Engineer: This site on a betaproteobacterial SCP2 domain-containing protein mixes acidic and basic side chains with aromatic and aliphatic ones. How does a nanobody cover the greasy parts while satisfying the charges beside them? Both chains are numbered sequentially, without an antibody numbering scheme.

The target is: MNAFPELPWFRAYAAALEKDADFRANCRWFRGRVAFRVDGQACTVAFDDGMVTGVEEGMQGAEYVLSAPRSCWDRLLHADITLLRLYRAGELDIRGRNTEIMKNWKALFWIAEGMKLVAGSGRKD

The starting nanobody is: QVQLVESGGGLVQAEGSLRLSCLVSGDDFSMSLKGWYRQAPGKQREFVARIISGNAIRYADSVRGRFTISKDNSKKTLYLQMGSLQPEDTAVYYCRLVLSDDYWGQGTQVTVSS

Folding the sequences together gives this model.
């Protein structure tokens, strides 16, 4: 049903993000295209003023690319681990203009951690 | 450095309620994975609940429906509301905060008498 990393999964993710108060508070001004690259497969989510404006297959001109093997993404989705831990360990890579990544780190954190919203509200456990 | 201070533990009769608090000082509270764990005498520390946002919460099966985790970002405080307490809930309860590293509080004792 919600098969990560397929397009329907990312559409559910976008819907969950828009309803999340922490995301709204921390990403209100964020504008950009963020690609989620899972091995050789990618989906891109577009944001304008913290609102999702598009969800598409592929890289789609993304300014920020989060890349990792499937197993690393599974840990982010389901385990007690953060984007920062995976990035520092060299398991997840973040590409983009360095100044924009630093400026928008809080938004990128919540964009990645928001994936946990689709993995479940604890009720799926 | 990050410091975590738990409070709210104590002695309560079965079916009673307690509210635990964890005050976080230091680094970014809002940008962390937050949770409660517990350790009963002679047992390994076990997961109780965790939260990243109000819509991303998980509970251990043994506490689901009885315990509620919540947070207040402005007060940098993590909460655990414990209801319908049973003697099996007796343990030291620990607050955990995950950033790039793990941070643990010193724990607060909860004792449930029958």
């Amino acid at each position: 049903m919600n098969a990560f990393p397929e397009l329907p999964w990312f559409r559910a993710y976008a819907a969950a993000l828009e309803k999340d108060a922490d995301f709204r508070a921390n990403c209100r001004w964020f504008r950009g295209r963020v690609a989620f690259r899972v091995d050789g497969q990618a989906c891109t989510v577009a944001f304008d003023d913290g609102m999702v404006t598009g969800v598409e297959e592929g890289m789609q001109g993304a300014e920020y690319v989060l890349s990792a093997p499937r197993s690393c993404w599974d840990r982010l989705l389901h385990a007690d681990i953060t984007l920062l831990r995976l990035y520092r360990a060299g398991e997840l890579d973040i590409r983009g203009r360095n100044t924009e990544i630093m400026k928008n780190w809080k938004a990128l954190f919540w964009i990645a951690e928001g994936m946990k919203l689709v993995a479940g509200s604890g009720r799926k456990d | 450095q990050v410091q975590l201070v738990e409070s709210g533990g104590g002695l309560v009769q079965a079916e009673g309620s307690l509210r635990l608090s964890c005050l976080v000082s230091g680094d970014d509270f809002s940008m962390s994975l937050k949770g409660w764990y517990r350790q009963a005498p002679g047992k390994q520390r076990e997961f109780v609940a965790r939260i990243i946002s109000g819509n991303a919460i998980r509970y251990a099966d043994s506490v689901r429906g009885r315990f509620t985790i919540s947070k207040d970002n402005s007060k940098k405080t993590l909460y655990l509301q414990m209801g319908s307490l049973q003697p099996e809930d007796t343990a030291v309860y620990y607050c955990r905060l995950v950033l790039s590293d793990d941070y643990w509080g010193q724990g607060t004792q909860v004792t449930v008498s029958s």

Analyst: In the starting model, the binder's CDR1 lies against the target's Trp105, Lys106 and Phe109. CDR2 reaches the target's Asp20, Asp22 and Trp110, CDR3 meets its Arg85 and Arg88, and several binder residues converge on its Asp80. All structures and outcomes here are computed, not measured. Each variant is compared with the parent sequence, the best design up to that point.

Engineer: What do I57T and V98K do together?

Analyst: They are predicted to be deleterious. In the parent, binder Ile57 makes a backbone hydrogen bond with target Gly122, and binder Val98 grazes target Asp80, Thr82 and Arg85. Lysine might be repelled by that arginine, but the variant has no reliable pose, and neither change is isolated.

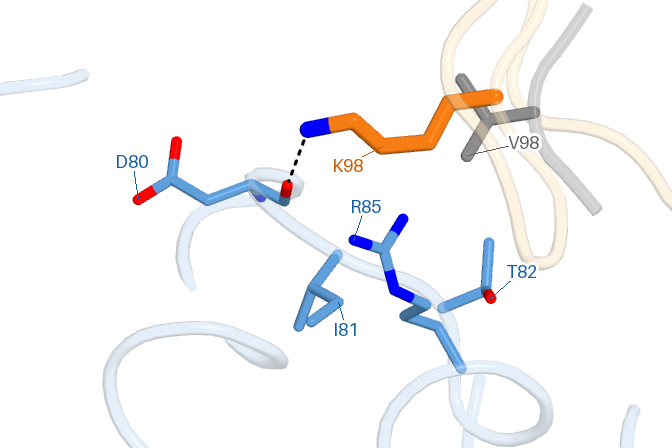
V98K is shown near target Asp80, Thr82 and Arg85, with the old side chain gray, the new one orange and target residues blue. The close-ups each come from a single predicted structure, whose polar contacts are dashed; the text follows the consensus of the predictions, so the two can differ.

Engineer: What about L33Y, G54K and I57F?

Analyst: This variant ranks lower. Binder Leu33 rests against target Asp80, Gly54 skims target Asp20 and Asp22, and Ile57 has its backbone bond. Each replacement adds bulk, so crowding is plausible, but the model is too uncertain to show it.

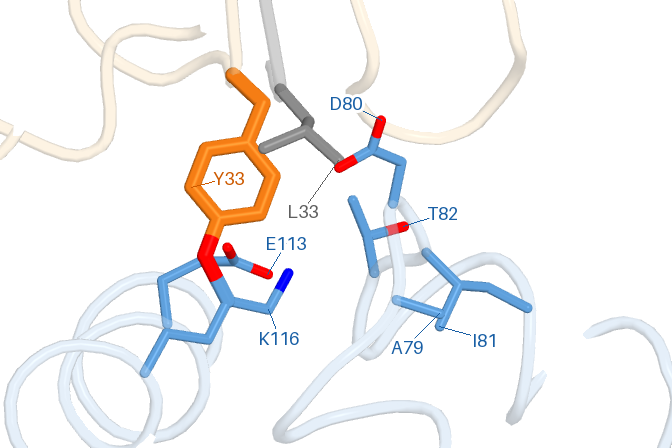
L33Y is shown with target Asp80, Glu113 and Lys116.

Engineer: And R58Y alone?

Analyst: It is predicted to be neutral. Binder Arg58 lies against target Gly122. Tyrosine keeps that contact, adds target Gly120 and Lys124, and hydrogen-bonds to the backbone of target Lys116. These extra contacts, mostly with the target's C-terminal end, bring no evident gain, so the parent stays.

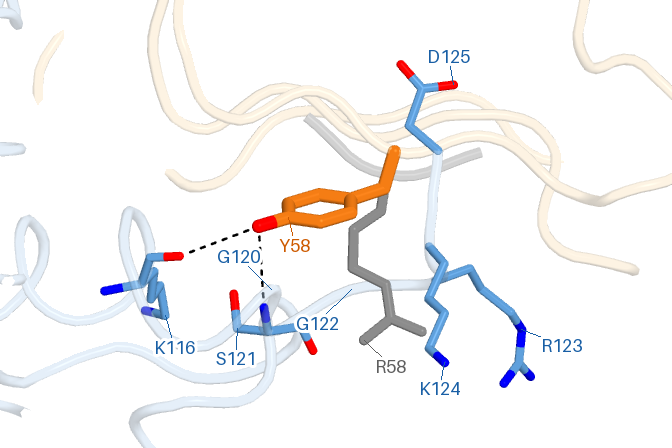
R58Y is shown with target Lys116, Gly120, Gly122 and Lys124.

Engineer: How does R96G fare?

Analyst: Predicted binding is much weaker. Arg96, in the binder's CDR3, forms a salt bridge with target Asp80. Glycine removes the side chain and loosens the backbone, and no dependable pose remains. Since this is a single change, the arginine appears important, probably as a partner for that carboxylate.

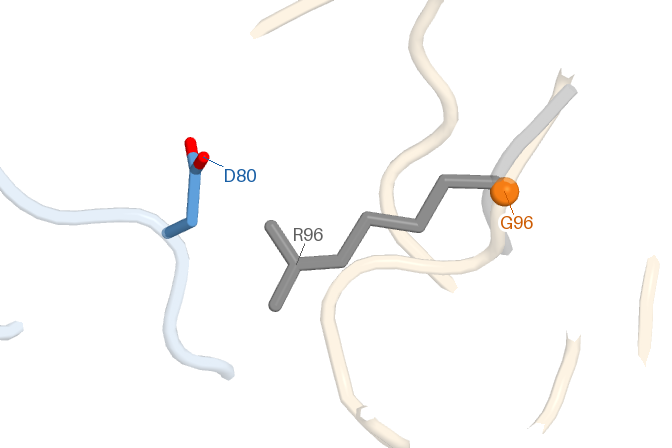
R96G is laid onto the parent's pose beside target Asp80.

Engineer: What does S100W do?

Analyst: The ranking is about the same. Binder Ser100 touches target Leu84, hydrogen-bonds to target Arg88, and bonds through its backbone to target Arg85. Tryptophan gives up those bonds and lies against target Leu84 and Trp105. Elsewhere, binder Val98 gains contact with target Thr82, while binder Arg96 approaches the like charge of target Arg85. Gains and losses seem to cancel, and serine stays.

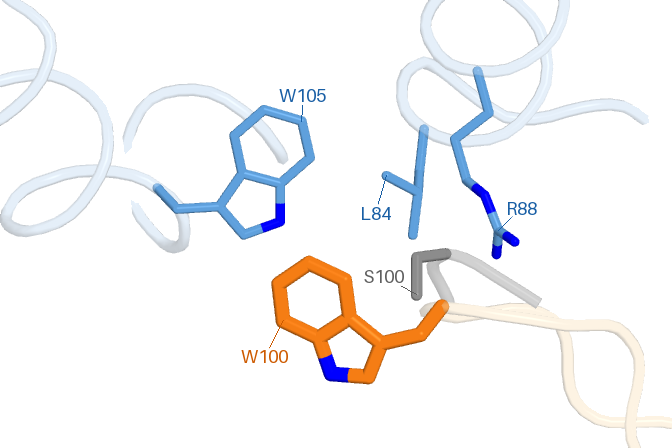
S100W is shown with target Leu84, Arg88 and Trp105, with the old binder laid onto the new pose.

Engineer: Suppose R50F, N55E and S100R come together?

Analyst: The modelled interaction gets far weaker. Binder Arg50 loses the charge that pairs with target Asp80. Binder Asn55, hydrogen-bonded to target Asp20, becomes an acid itself, and position 100 brings a positive charge toward target Arg85 and Arg88. Any of these could hurt, and without a trustworthy pose they cannot be separated.

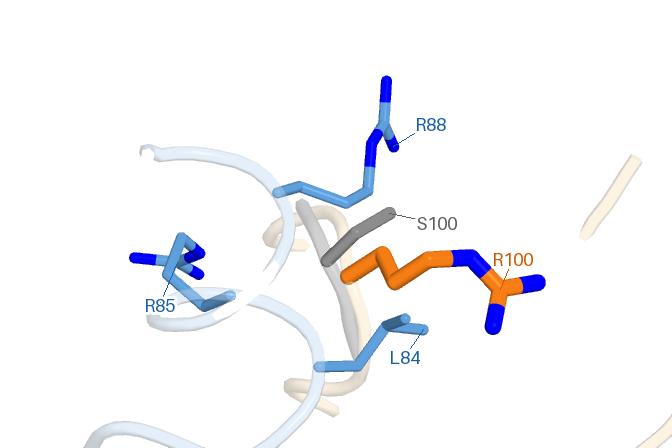
S100R is laid onto the parent's pose near target Leu84, Arg85 and Arg88.

Engineer: And I52L with R58A and S100L?

Analyst: That variant ranks far lower, with no settled pose. Binder Ile52 sits against target Trp110, Glu113 and Lys116, where leucine's different branching may fit poorly. Alanine shortens the side chain that meets target Gly122, and Leu100 lacks serine's hydroxyl. Tryptophan lacks it too and is tolerated, so that loss alone is an unlikely explanation.

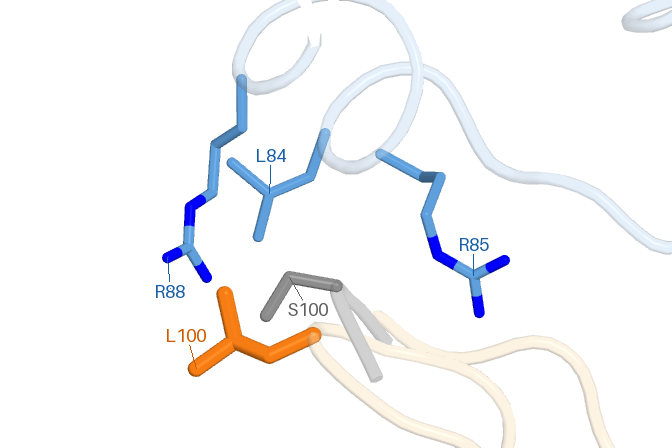
S100L is laid onto the parent's pose among target Leu84, Arg85 and Arg88.

Engineer: What happens with I52M, S53T and D102E?

Analyst: Predicted binding is much stronger, and this becomes the parent sequence. Binder Met52 keeps isoleucine's contacts with target Trp110 and Glu113 but leaves Lys116. Thr53 retains serine's hydrogen bond to target Asp20 and also reaches Trp110. Glu102 loses aspartate's salt bridge with target Arg85 and only brushes Leu84.

The pose also shifts. Binder Leu33 moves from target Asp80 to Phe109, Met31 trades target Phe109 for Asn26, Tyr37 settles against target Asp80, and Leu99 loses its backbone bond to target Thr82. Flexible methionine may permit a better fit, but no single change can take the credit.

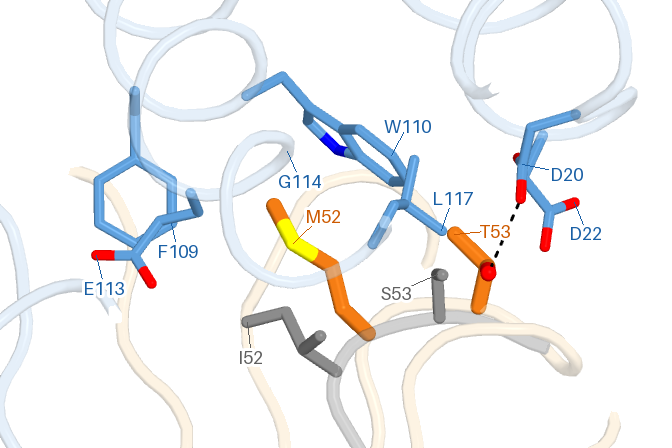
S53T and I52M are shown with target Asp20, Asp22, Trp110 and Glu113.

Engineer: From that parent, what about D28G and R50K?

Analyst: They are predicted to be strongly deleterious. Binder Asp28 lightly contacts target Lys106, and Arg50 now lies against target Lys116. Glycine removes an acid near a lysine, while Lys50 keeps its charge but loses the broad guanidinium group. No reliable pose emerges to tell which matters.

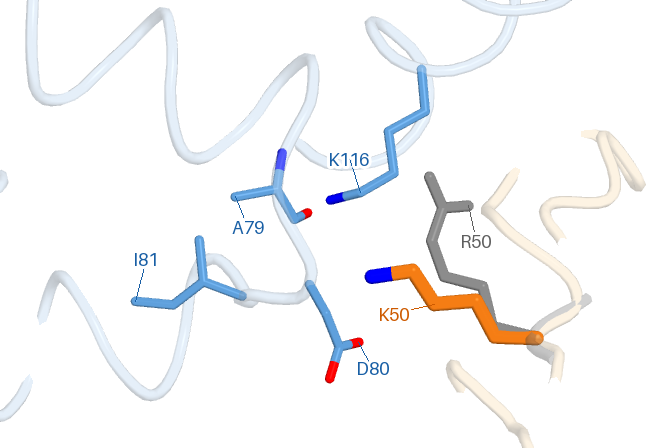
R50K is laid onto the parent's pose near target Asp80 and Lys116.

Engineer: How about A56K, L99F and D101N?

Analyst: The modelled interaction gets much weaker. In the parent, binder Ala56 touches target Leu117, Leu99 lies against target Lys106 and Phe109 with a backbone bond to Trp105, and Asp101 pairs with target Arg88. The changes put a charge by a leucine, enlarge a contacting side chain and neutralize a salt bridge. The pose is uncertain, and so is the cause.

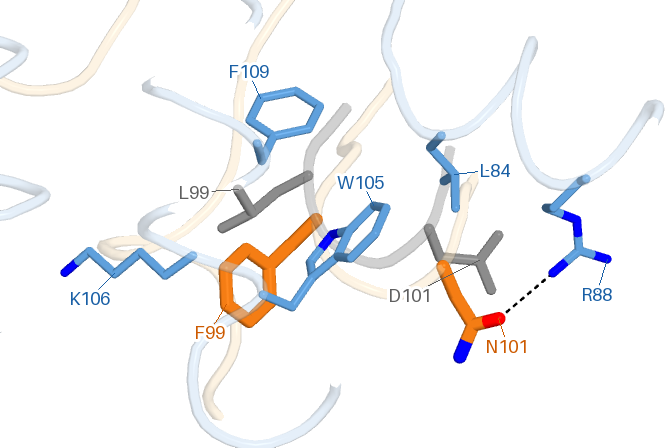
L99F and D101N are shown with target Arg88, Trp105, Lys106 and Phe109.

Engineer: What if T53S restores the serine?

Analyst: It is predicted to strengthen binding, and it is carried forward. Binder Ser53 keeps the hydrogen bond to target Asp20 and the contact with Asp22, while shedding threonine's packing against Asp20 and Trp110. The hydroxyl seems useful and the methyl slightly too much for the space. The earlier gain therefore probably comes from I52M, D102E or both.

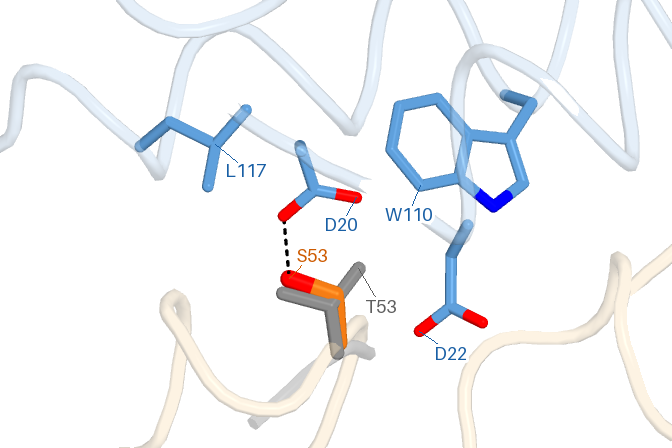
T53S is shown with target Asp20, Asp22 and Trp110.

Engineer: What do A56L and R58M do?

Analyst: The variant ranks higher and becomes the parent sequence. Binder Leu56 extends alanine's contact with target Leu117 to Lys116. Met58 exchanges arginine's hydrogen bond to the target's His78 backbone for contacts with Ala79 and Lys116. Binder Arg50 gains salt bridges with target Asp80 and Glu113, and Met31 gains a backbone bond to target Trp110, though Val98 leaves target Thr82. Covering the lysine's hydrocarbon stem and removing a nearby positive charge could both help, but the changes are only seen together.

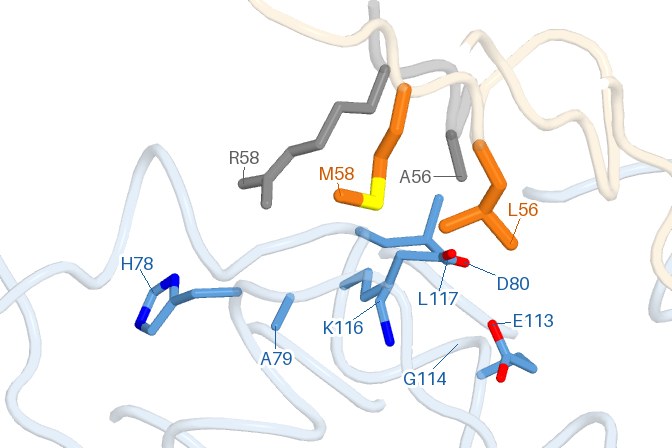
R58M and A56L are shown with target His78, Ala79, Lys116 and Leu117.

Engineer: And D101A by itself?

Analyst: Predicted binding is essentially unchanged, so the parent stays. Binder Asp101 forms a salt bridge with target Arg88, whereas alanine only skims Leu84 and Arg88. That bridge seems dispensable, perhaps because water competes for both charges. Its loss is thus a doubtful explanation for the result with D101N.

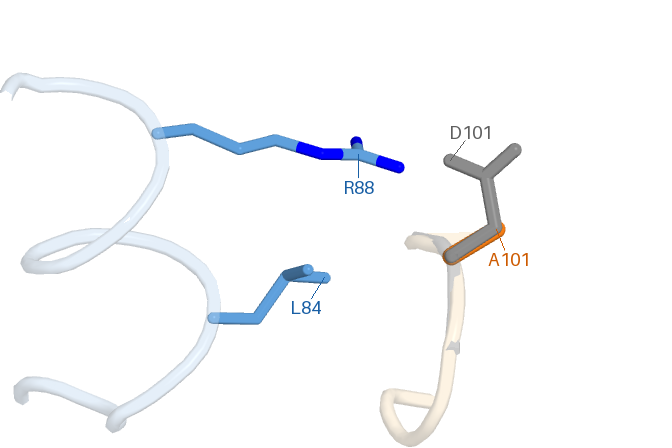
D101A is shown beside target Leu84 and Arg88.

Engineer: What about S53F with D101E?

Analyst: The pair is predicted to weaken binding greatly. Binder Glu101 preserves the bridge to target Arg88. Phe53 lies against target Asp22, Trp110, Glu113 and Gly114, but loses serine's hydrogen bond to Asp20. Binder Asn55 also loses target Asp20, Ser30 loses target Asn26, and Arg50 loses target Glu113. New contacts, from binder Gly54 to target Asp22 and binder Val98 to target Thr82, do not appear to compensate. The ring is the likelier cause, consistent with serine outranking threonine, though it is not isolated.

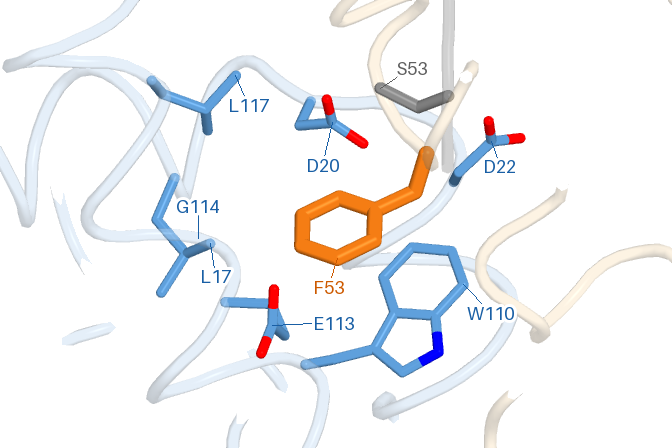
S53F is shown with target Asp20, Asp22, Trp110 and Glu113.

Engineer: How do V98Y and D101W fare?

Analyst: They rank far lower. In the parent, binder Val98 nestles against target Leu84 and Phe109, and Asp101 pairs with target Arg88. Neither aromatic replacement finds a consistent contact, the pose shifts, and binder Ser100 loses its backbone bond to target Arg88. Since alanine is tolerated at 101, excess bulk at one or both positions is a better guess than lost charge.

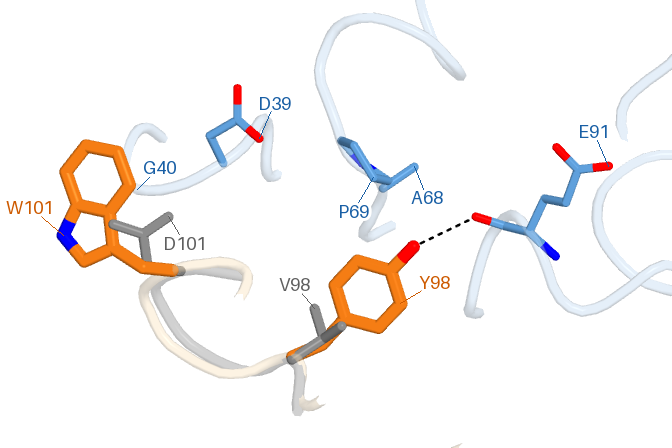
V98Y and D101W are shown with target Asp39, Gly40, Ala68, Pro69 and Glu91, with the old binder laid onto the new pose.

Engineer: And R50H with D101A?

Analyst: The combination is predicted to be neutral and is not kept. Binder His50 replaces arginine's salt bridges to target Asp80 and Glu113 with a hydrogen bond to Asp80, and still touches Lys116 without the like-charge encounter. Ala101 again gives up target Arg88. Binder Val98 regains target Thr82, and Arg96 is no longer close to target Arg85. With D101A neutral alone, histidine seems an adequate substitute, perhaps because less repulsion offsets less attraction.

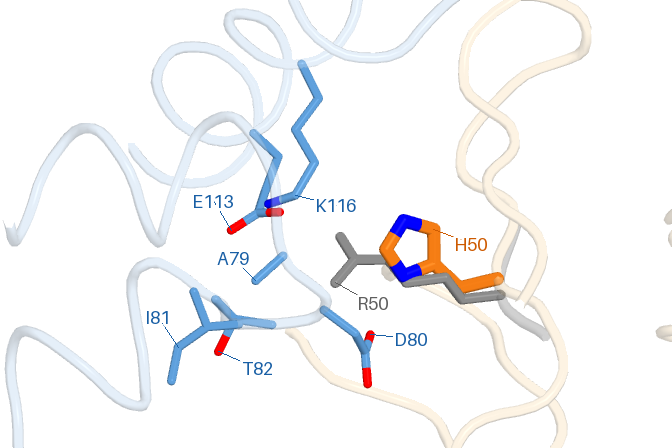
R50H is shown with target Asp80, Glu113 and Lys116.

Engineer: Which design ranks highest overall?

Analyst: The one carrying I52M, A56L, R58M and D102E. Its predicted binding is much stronger than the starting nanobody's, and its interface is confidently modelled, with binder Glu102 now bridging to target Arg85.

Its sequence is: QVQLVESGGGLVQAEGSLRLSCLVSGDDFSMSLKGWYRQAPGKQREFVARIMSGNLIMYADSVRGRFTISKDNSKKTLYLQMGSLQPEDTAVYYCRLVLSDEYWGQGTQVTVSS

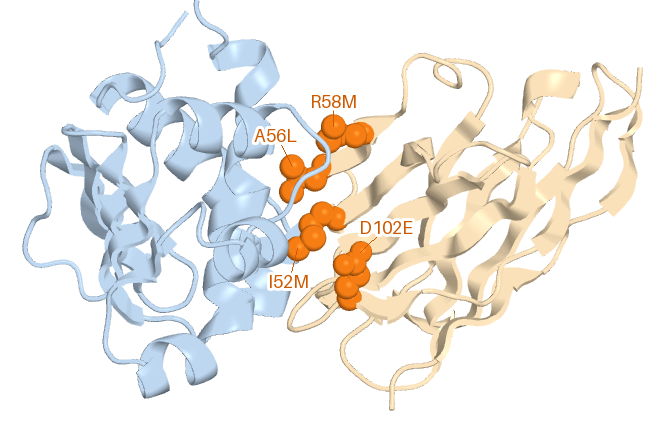
The whole final complex shows the target in pale blue, the binder in pale orange, and side chains that differ from the start as orange spheres.

Engineer: So what does this target want from a binder?

Analyst: The predictions favor polar partners around the target's Asp80, most clearly binder Arg96, alongside Tyr37 and either arginine or histidine at 50. At the target's Asp20 and Asp22, they favor a small hydroxyl at binder position 53, accompanied by Asn55 and Lys71.

The target's Phe109 and Trp110 are covered by aliphatic binder side chains, including Leu33, Met52, Val98 and Leu99, and its Lys116 and Leu117 appear to suit the pairing of Leu56 and Met58. Binder position 100 accepts tryptophan in the starting design, and 101 can do without its charge.

The predictions argue against removing Arg96 or enlarging Ser53. Less certainly, because the changes come in groups, they disfavor aromatic rings at 33, 98 and 99, and new charges facing like charges on the target.